# Side-chain swaps in a minibinder against ribonuclease P protein

The target was the ribonuclease P protein component from Kangiellaceae.

Target sequence: MSDEQACEKQLSADFPTSLRLLTAEDYKRVFNNNPLKIVCPPYTLLAVPNLKDCSRIGLIVAKKNVRNAVDRNRIKRLARESFRLNQHQIPTYDIVLLARCGSSQLPNKVLFGHLEQLWIRLQKRSSK

Starting binder sequence: QSIYSQFFSPFDRIYEALRGESQRTIRRAARREAKRMYEAGIVSEDEAEDLEDIADALLDLLQQ

The two are predicted to dock like this:
């Protein structure tokens, strides 16, 4: 318990609310404004430009797709870390990232590789 | 128009029409719409599952 609570505290300090989609309206803005769609299984990325100083991300890791809470937390941590490390290279977009059931079966290195491809493809699609 | 816009316009209407119903009832209606879009050939099976996941996430955010 203390290790998990300490980890959550650390992630919150490294992942401030300014980098997050927080409300249903934040998410709907992405869905309803003709988002760029980039698929790199097991991930789907949806993104629209924003008028802010930084990219923001919302994560969807459905319980029906990843039933073990430890695995859901691992998948969320990896995505947040990858986003945090790449946030200054990513264009200022509001991003929704979905992880499917196959995600829990992949090692961290493979998941990081897929996330890196998502950021690269987003950069390429946004520079048009 | 994107499949997300096609789904979430009816989803907003479903949510408003069923305001006050249980979350289970609202989730079932959203799943029914995603299935309808799959059977109509508008979305793939994977896309329908993603729409259901998105709907579940939005309901969690709207819940009070």

All structures and binding outcomes came from computational predictions of the interface, not from measurement.

## 1. D12->G and D50->E

The predicted consequence of D12->G with D50->E was essentially preserved binding. In binder helix 1, glycine gave up the salt bridge to target K28. In helix 3, E50 kept the aspartate's contacts with target T44, L98 and R100 and also paired with K37. Gains, including new polar contacts elsewhere, may have offset the loss. The starting sequence remained the working design.

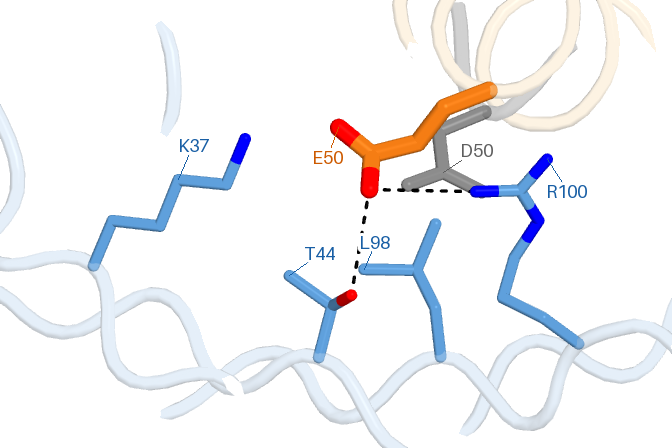
D50->E beside target K37, T44, L98 and R100, with the old side chain gray, the new one orange and target residues blue. Each close-up shows one of several predicted models, with close polar atoms joined by dashes; the text counts only contacts that most of the models share.

## 2. D56->E and L62->A

Modelled engagement of the target by the D56->E, L62->A variant persisted nearly unchanged. Neither acid at binder position 56 made a stable contact, while alanine at 62 lost the leucine's packing against target A24. That contact, near the end of helix 3, appeared to contribute little. Neither swap was kept.

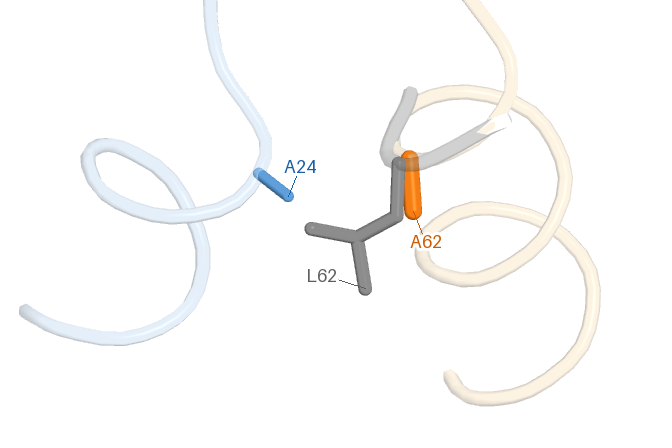
L62->A beside target A24.

## 3. D50->W and I54->F

The D50->W, I54->F variant was dropped, with weaker predicted binding. Binder D50 had hydrogen-bonded to target T44 and paired with R100, while I54 had rested against F31, I60 and L98. The variant could not be placed reliably. Lost charge pairing or crowding by the larger rings was a plausible cause.

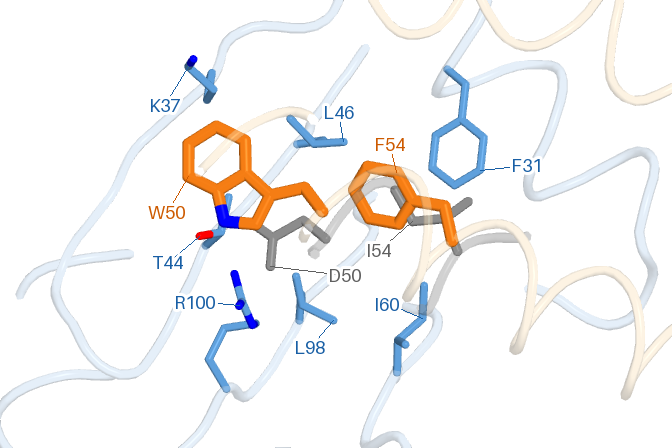
I54->F and D50->W among target F31, K37, T44, L46, I60, L98 and R100.

## 4. Y4->F and L61->S

The computed verdict on Y4->F with L61->S was greatly worsened binding, and both swaps were discarded. Binder Y4, in helix 1, had lain against target F31 and L46, and L61, in helix 3, against A24 and Y27. No dependable pose emerged, and loss of the tyrosine hydroxyl could not be separated from loss of the leucine's nonpolar bulk.

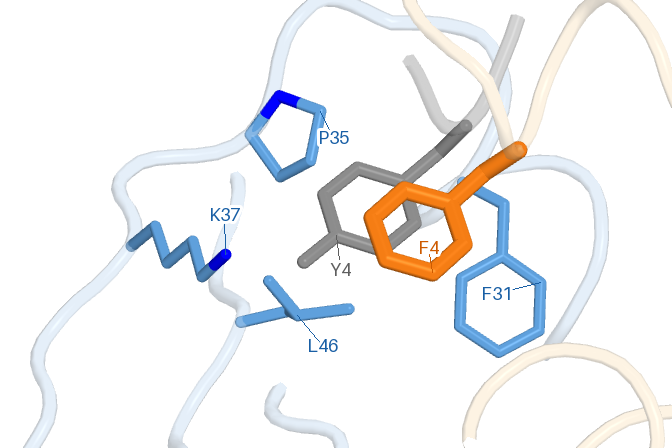
Y4->F beside target F31, P35, K37 and L46.

## 5. Y4->V and A57->E

With Y4->V and A57->E installed, the design was predicted to be an inferior binder and was set aside. Valine still touched target F31 and L46, and glutamate, like alanine, met I60. Binder S2 and S5 gained contacts, but D46 lost its salt bridge to target R100. That loss, the smaller side chain at 4, or a charge beside nonpolar I60 could have contributed.

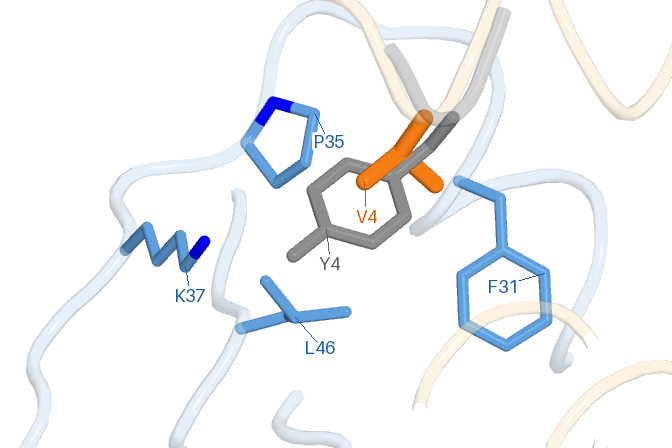
Y4->V beside target F31, P35, K37 and L46.

## 6. Y4->Q and L61->A

When Y4->Q and L61->A were made, predicted binding went down sharply, so the working design stood. The swaps removed the aromatic ring next to target F31 and L46 and shortened the side chain facing A24 and Y27. The new arrangement was uncertain, but reduced hydrophobic packing offered a likely explanation.

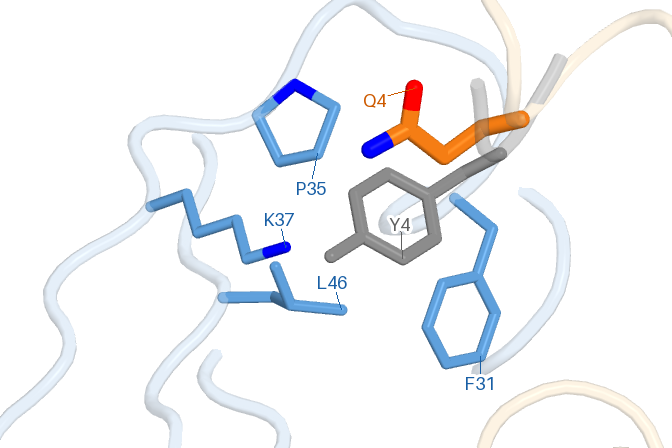
Y4->Q beside target F31, P35, K37 and L46.

## 7. L58->K and L62->M

The consequence of L58->K with L62->M was severely weakened binding in the prediction, and neither was retained. Binder L58 had nestled against A24, Y27, K28 and F31 on a target helix, whereas L62 met only A24. No reliable complex was obtained. Since position 62 had tolerated alanine, the likelier cause was lysine's charge on a largely nonpolar patch beside target K28.

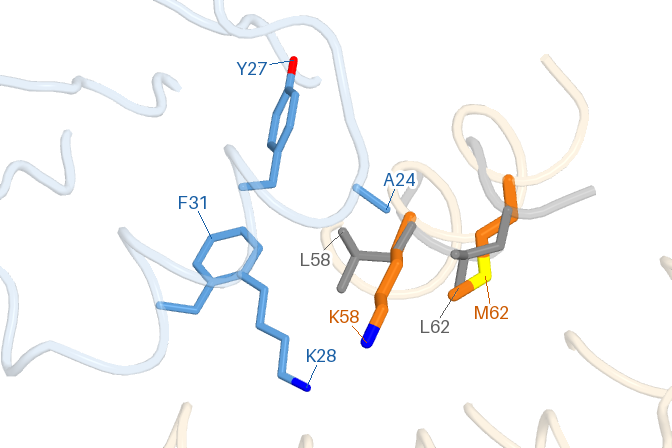
L58->K and L62->M beside target A24, Y27, K28 and F31.

## 8. Y4->S and D50->S

Predicted engagement by the Y4->S, D50->S variant waned markedly, and it was rejected. Its binding geometry was unresolved. Small, neutral serines presumably replaced neither the tyrosine's packing against target F31 and L46 nor the aspartate's attraction to target R100, though the share of each was unknown.

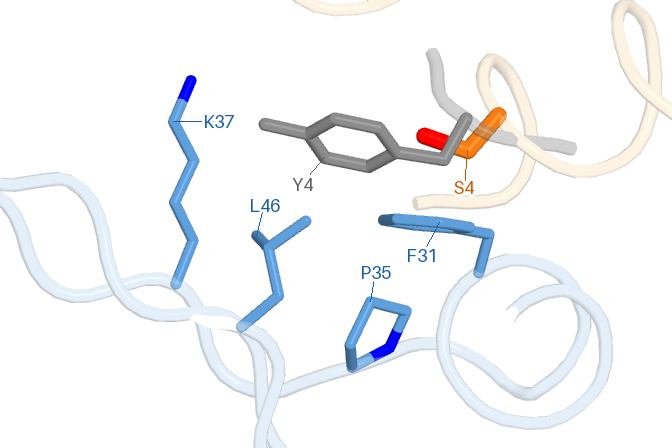
Y4->S beside target F31, P35, K37 and L46.

## 9. S5->W and L61->I

The S5->W, L61->I variant brought no clear gain or loss in computed binding and was not adopted. Binder S5 had only grazed target F31 and N32, whereas tryptophan lay against N32. Isoleucine at 61 kept the contacts with target A24 and Y27 and added T23, suggesting that a similarly sized hydrophobic residue could stand in for leucine.

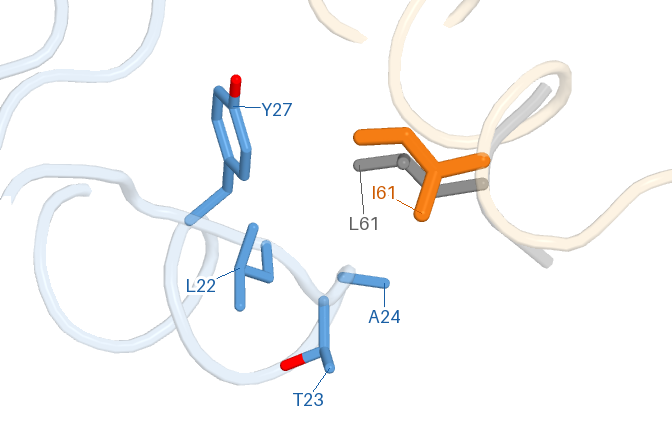
L61->I beside target L22, T23, A24 and Y27.

## 10. S5->G and L62->E

The verdict on S5->G with L62->E was steady predicted binding, leaving the working design unchanged. Glycine, like serine, only brushed target F31 and N32. Binder E62 stayed against target A24 and added a salt bridge to K28, perhaps too exposed to water to yield much benefit.

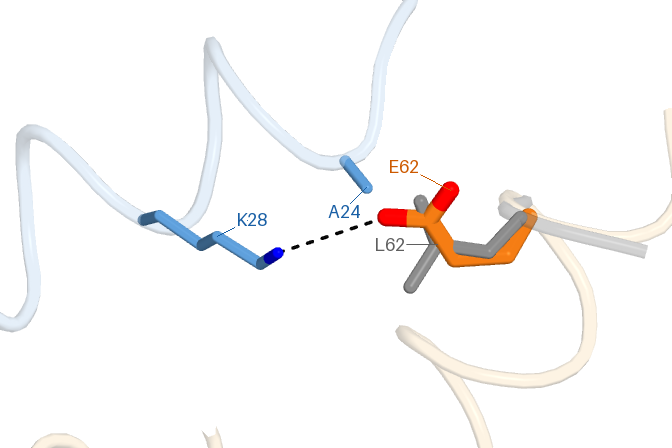
L62->E beside target A24 and K28.

## 11. F8->Y and D50->K

With F8->Y and D50->K installed, the variant was modelled as a far inferior binder and was discarded. Its placement was uncertain. The first swap added a hydroxyl to the helix 1 ring that had contacted target F31. The second reversed a charge that had paired with target R100, making repulsion a reasonable but unisolated explanation.

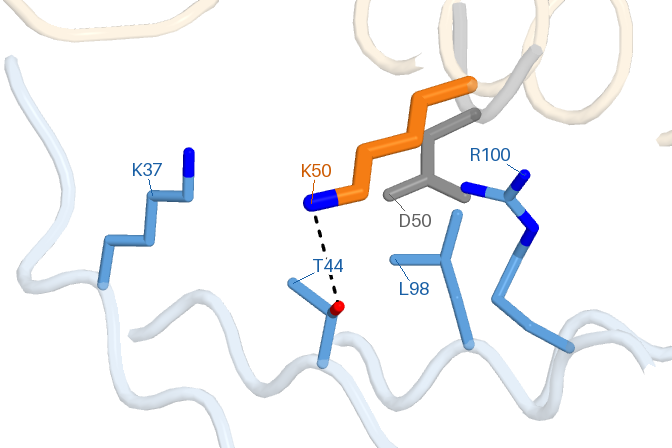
D50->K beside target K37, T44, L98 and R100.

## 12. S5->G and A57->H

When S5->G and A57->H were made, predicted binding went up substantially, and this variant became the working design. Binder A57 had reached only target I60. Histidine kept that contact while packing against and hydrogen-bonding to Y27, thereby spanning a target strand and helix. Binder G5 formed a backbone-to-backbone hydrogen bond with target F31, which serine had scarcely touched, and Y4 gained a hydrogen bond to target K37. Because S5->G had brought no evident gain in variant 10, histidine seemed the main contributor, although it was not tested alone.

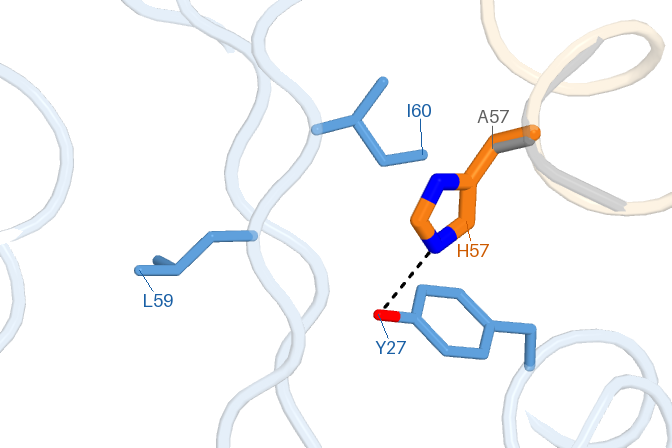
A57->H beside target Y27, L59 and I60.

## 13. D50->G and L58->K

The computed consequence of D50->G with L58->K was much weaker binding, and the pair was rejected. Glycine lost the aspartate's contacts with target T44 and L98 and its salt bridge to R100. Lysine made no lasting contact where leucine had covered target A24, Y27 and F31. Binder Y4 also lost its hydrogen bond to target K37. Either swap could have driven the decline.

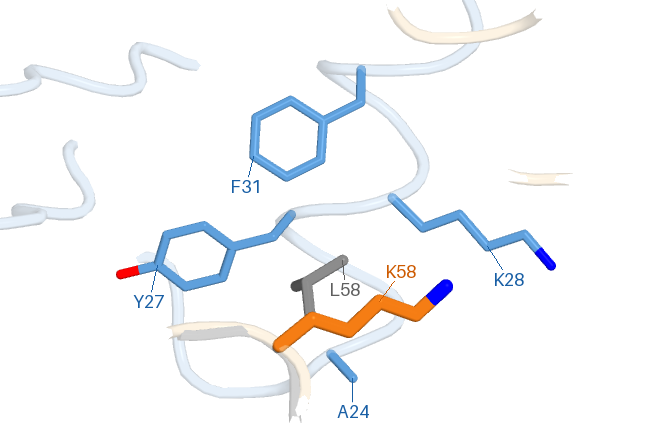
L58->K beside target A24, Y27, K28 and F31.

## 14. E49->S and D53->S

Modelled engagement by the E49->S, D53->S variant intensified, and both helix 3 swaps entered the working design. Binder E49 had hardly reached target K64 and R100, whereas S49 hydrogen-bonded to K64, including through the backbone. S53 gave up packing against target A62, traded the K64 salt bridge for a hydrogen bond and kept the bond to N65. Short hydroxyl side chains apparently suited this target loop.

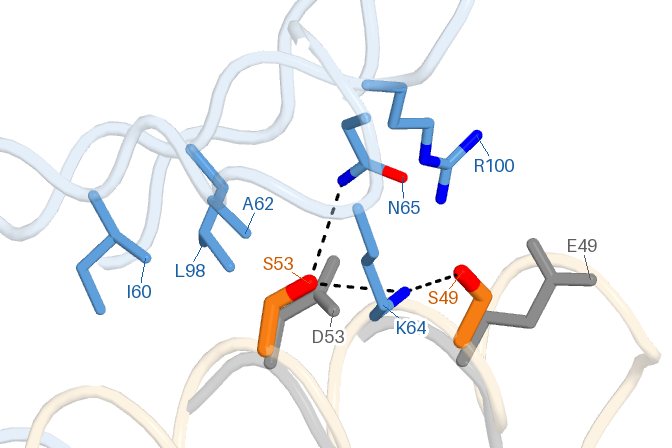
D53->S and E49->S among target I60, A62, K64, N65, L98 and R100.

## 15. F8->M and Q63->F

The F8->M, Q63->F variant was kept as the working design, with far stronger predicted binding. Binder F8 had contacted only target F31, while methionine reached K28, F31 and N32, possibly because its flexible chain followed the helix surface better. Binder E52 gained a salt bridge to target K64, although I54 and L58 lost contact with target I60 and Y27, respectively. Neither residue at binder position 63 touched the target consistently, so contacts did not explain any contribution from that swap.

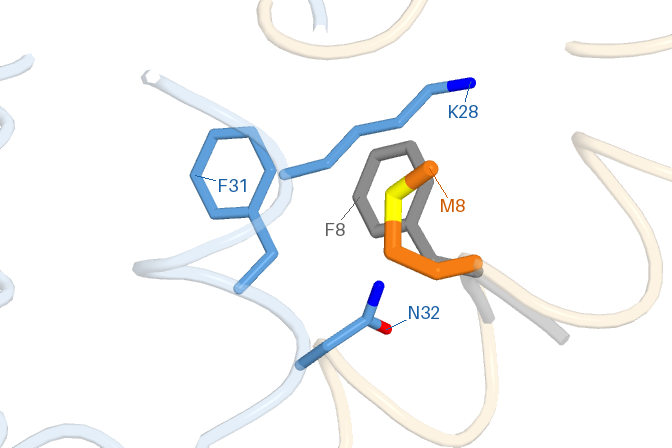
F8->M beside target K28, F31 and N32.

## 16. Y4->K and E52->R

The predicted verdict on Y4->K with E52->R was sharply worsened binding, and neither was carried forward. Lysine lost the tyrosine's contacts with target F31, K37 and L46, and binder G5 and M8 lost their interactions with F31. Arginine still touched target K64 but could not form the salt bridge. Added positive charge probably suited this basic surface poorly, compounding the loss of the ring.

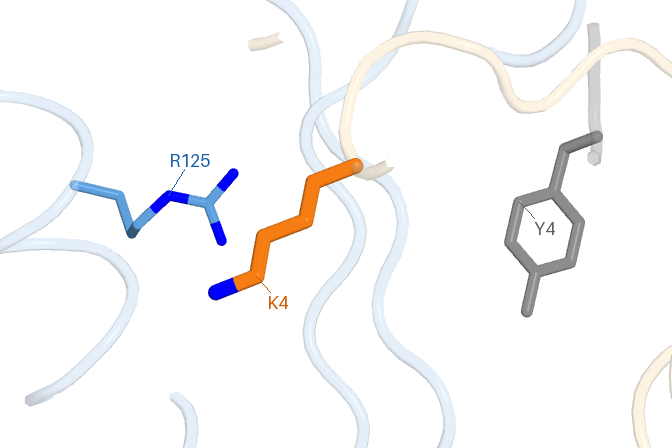
Y4->K, with the old binder superimposed on the new pose and target R125 drawn.

## Final design and target preferences

Variant 15 was the best overall, with far stronger predicted binding than the start and a confidently modelled interface. It carried S5->G, F8->M, E49->S, D53->S, A57->H and Q63->F.

Final binder sequence: QSIYGQFMSPFDRIYEALRGESQRTIRRAARREAKRMYEAGIVSEDEASDLESIADHLLDLLFQ

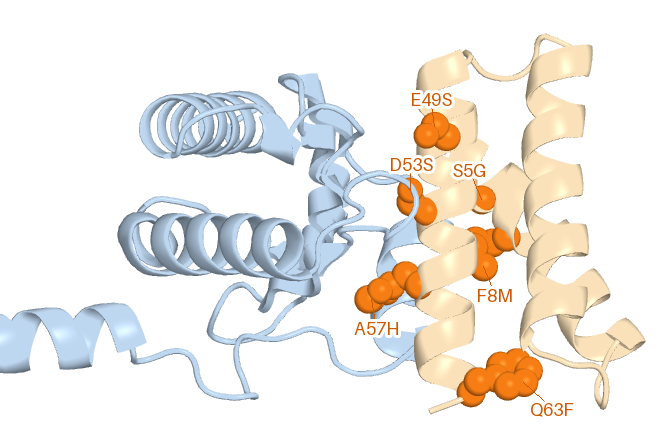
The final complex, with the target pale blue, the binder pale orange and side chains differing from the start as orange spheres.

The predictions favored a hydrophobic core over target A24, Y27, F31, L46 and L98, supplied by binder Y4, M8, I54, L58 and leucine or isoleucine at 61. They also favored histidine at 57, joining packing to a hydrogen bond with target Y27, together with glycine at 5. Around this core, binder acids at 46, 47, 50 and 52 complemented target K37, K64 and R100, while serines at 49 and 53 suited the target's K64 and N65 loop. Binder positions 12, 56 and 62 appeared more permissive.

The predictions disfavored variants that replaced binder Y4, removed the acid at 50, enlarged I54, put glutamate at 57 or a positive charge at 52 or 58, or shrank L61. Because every swap was tested with a partner, these preferences for individual positions remained inferences.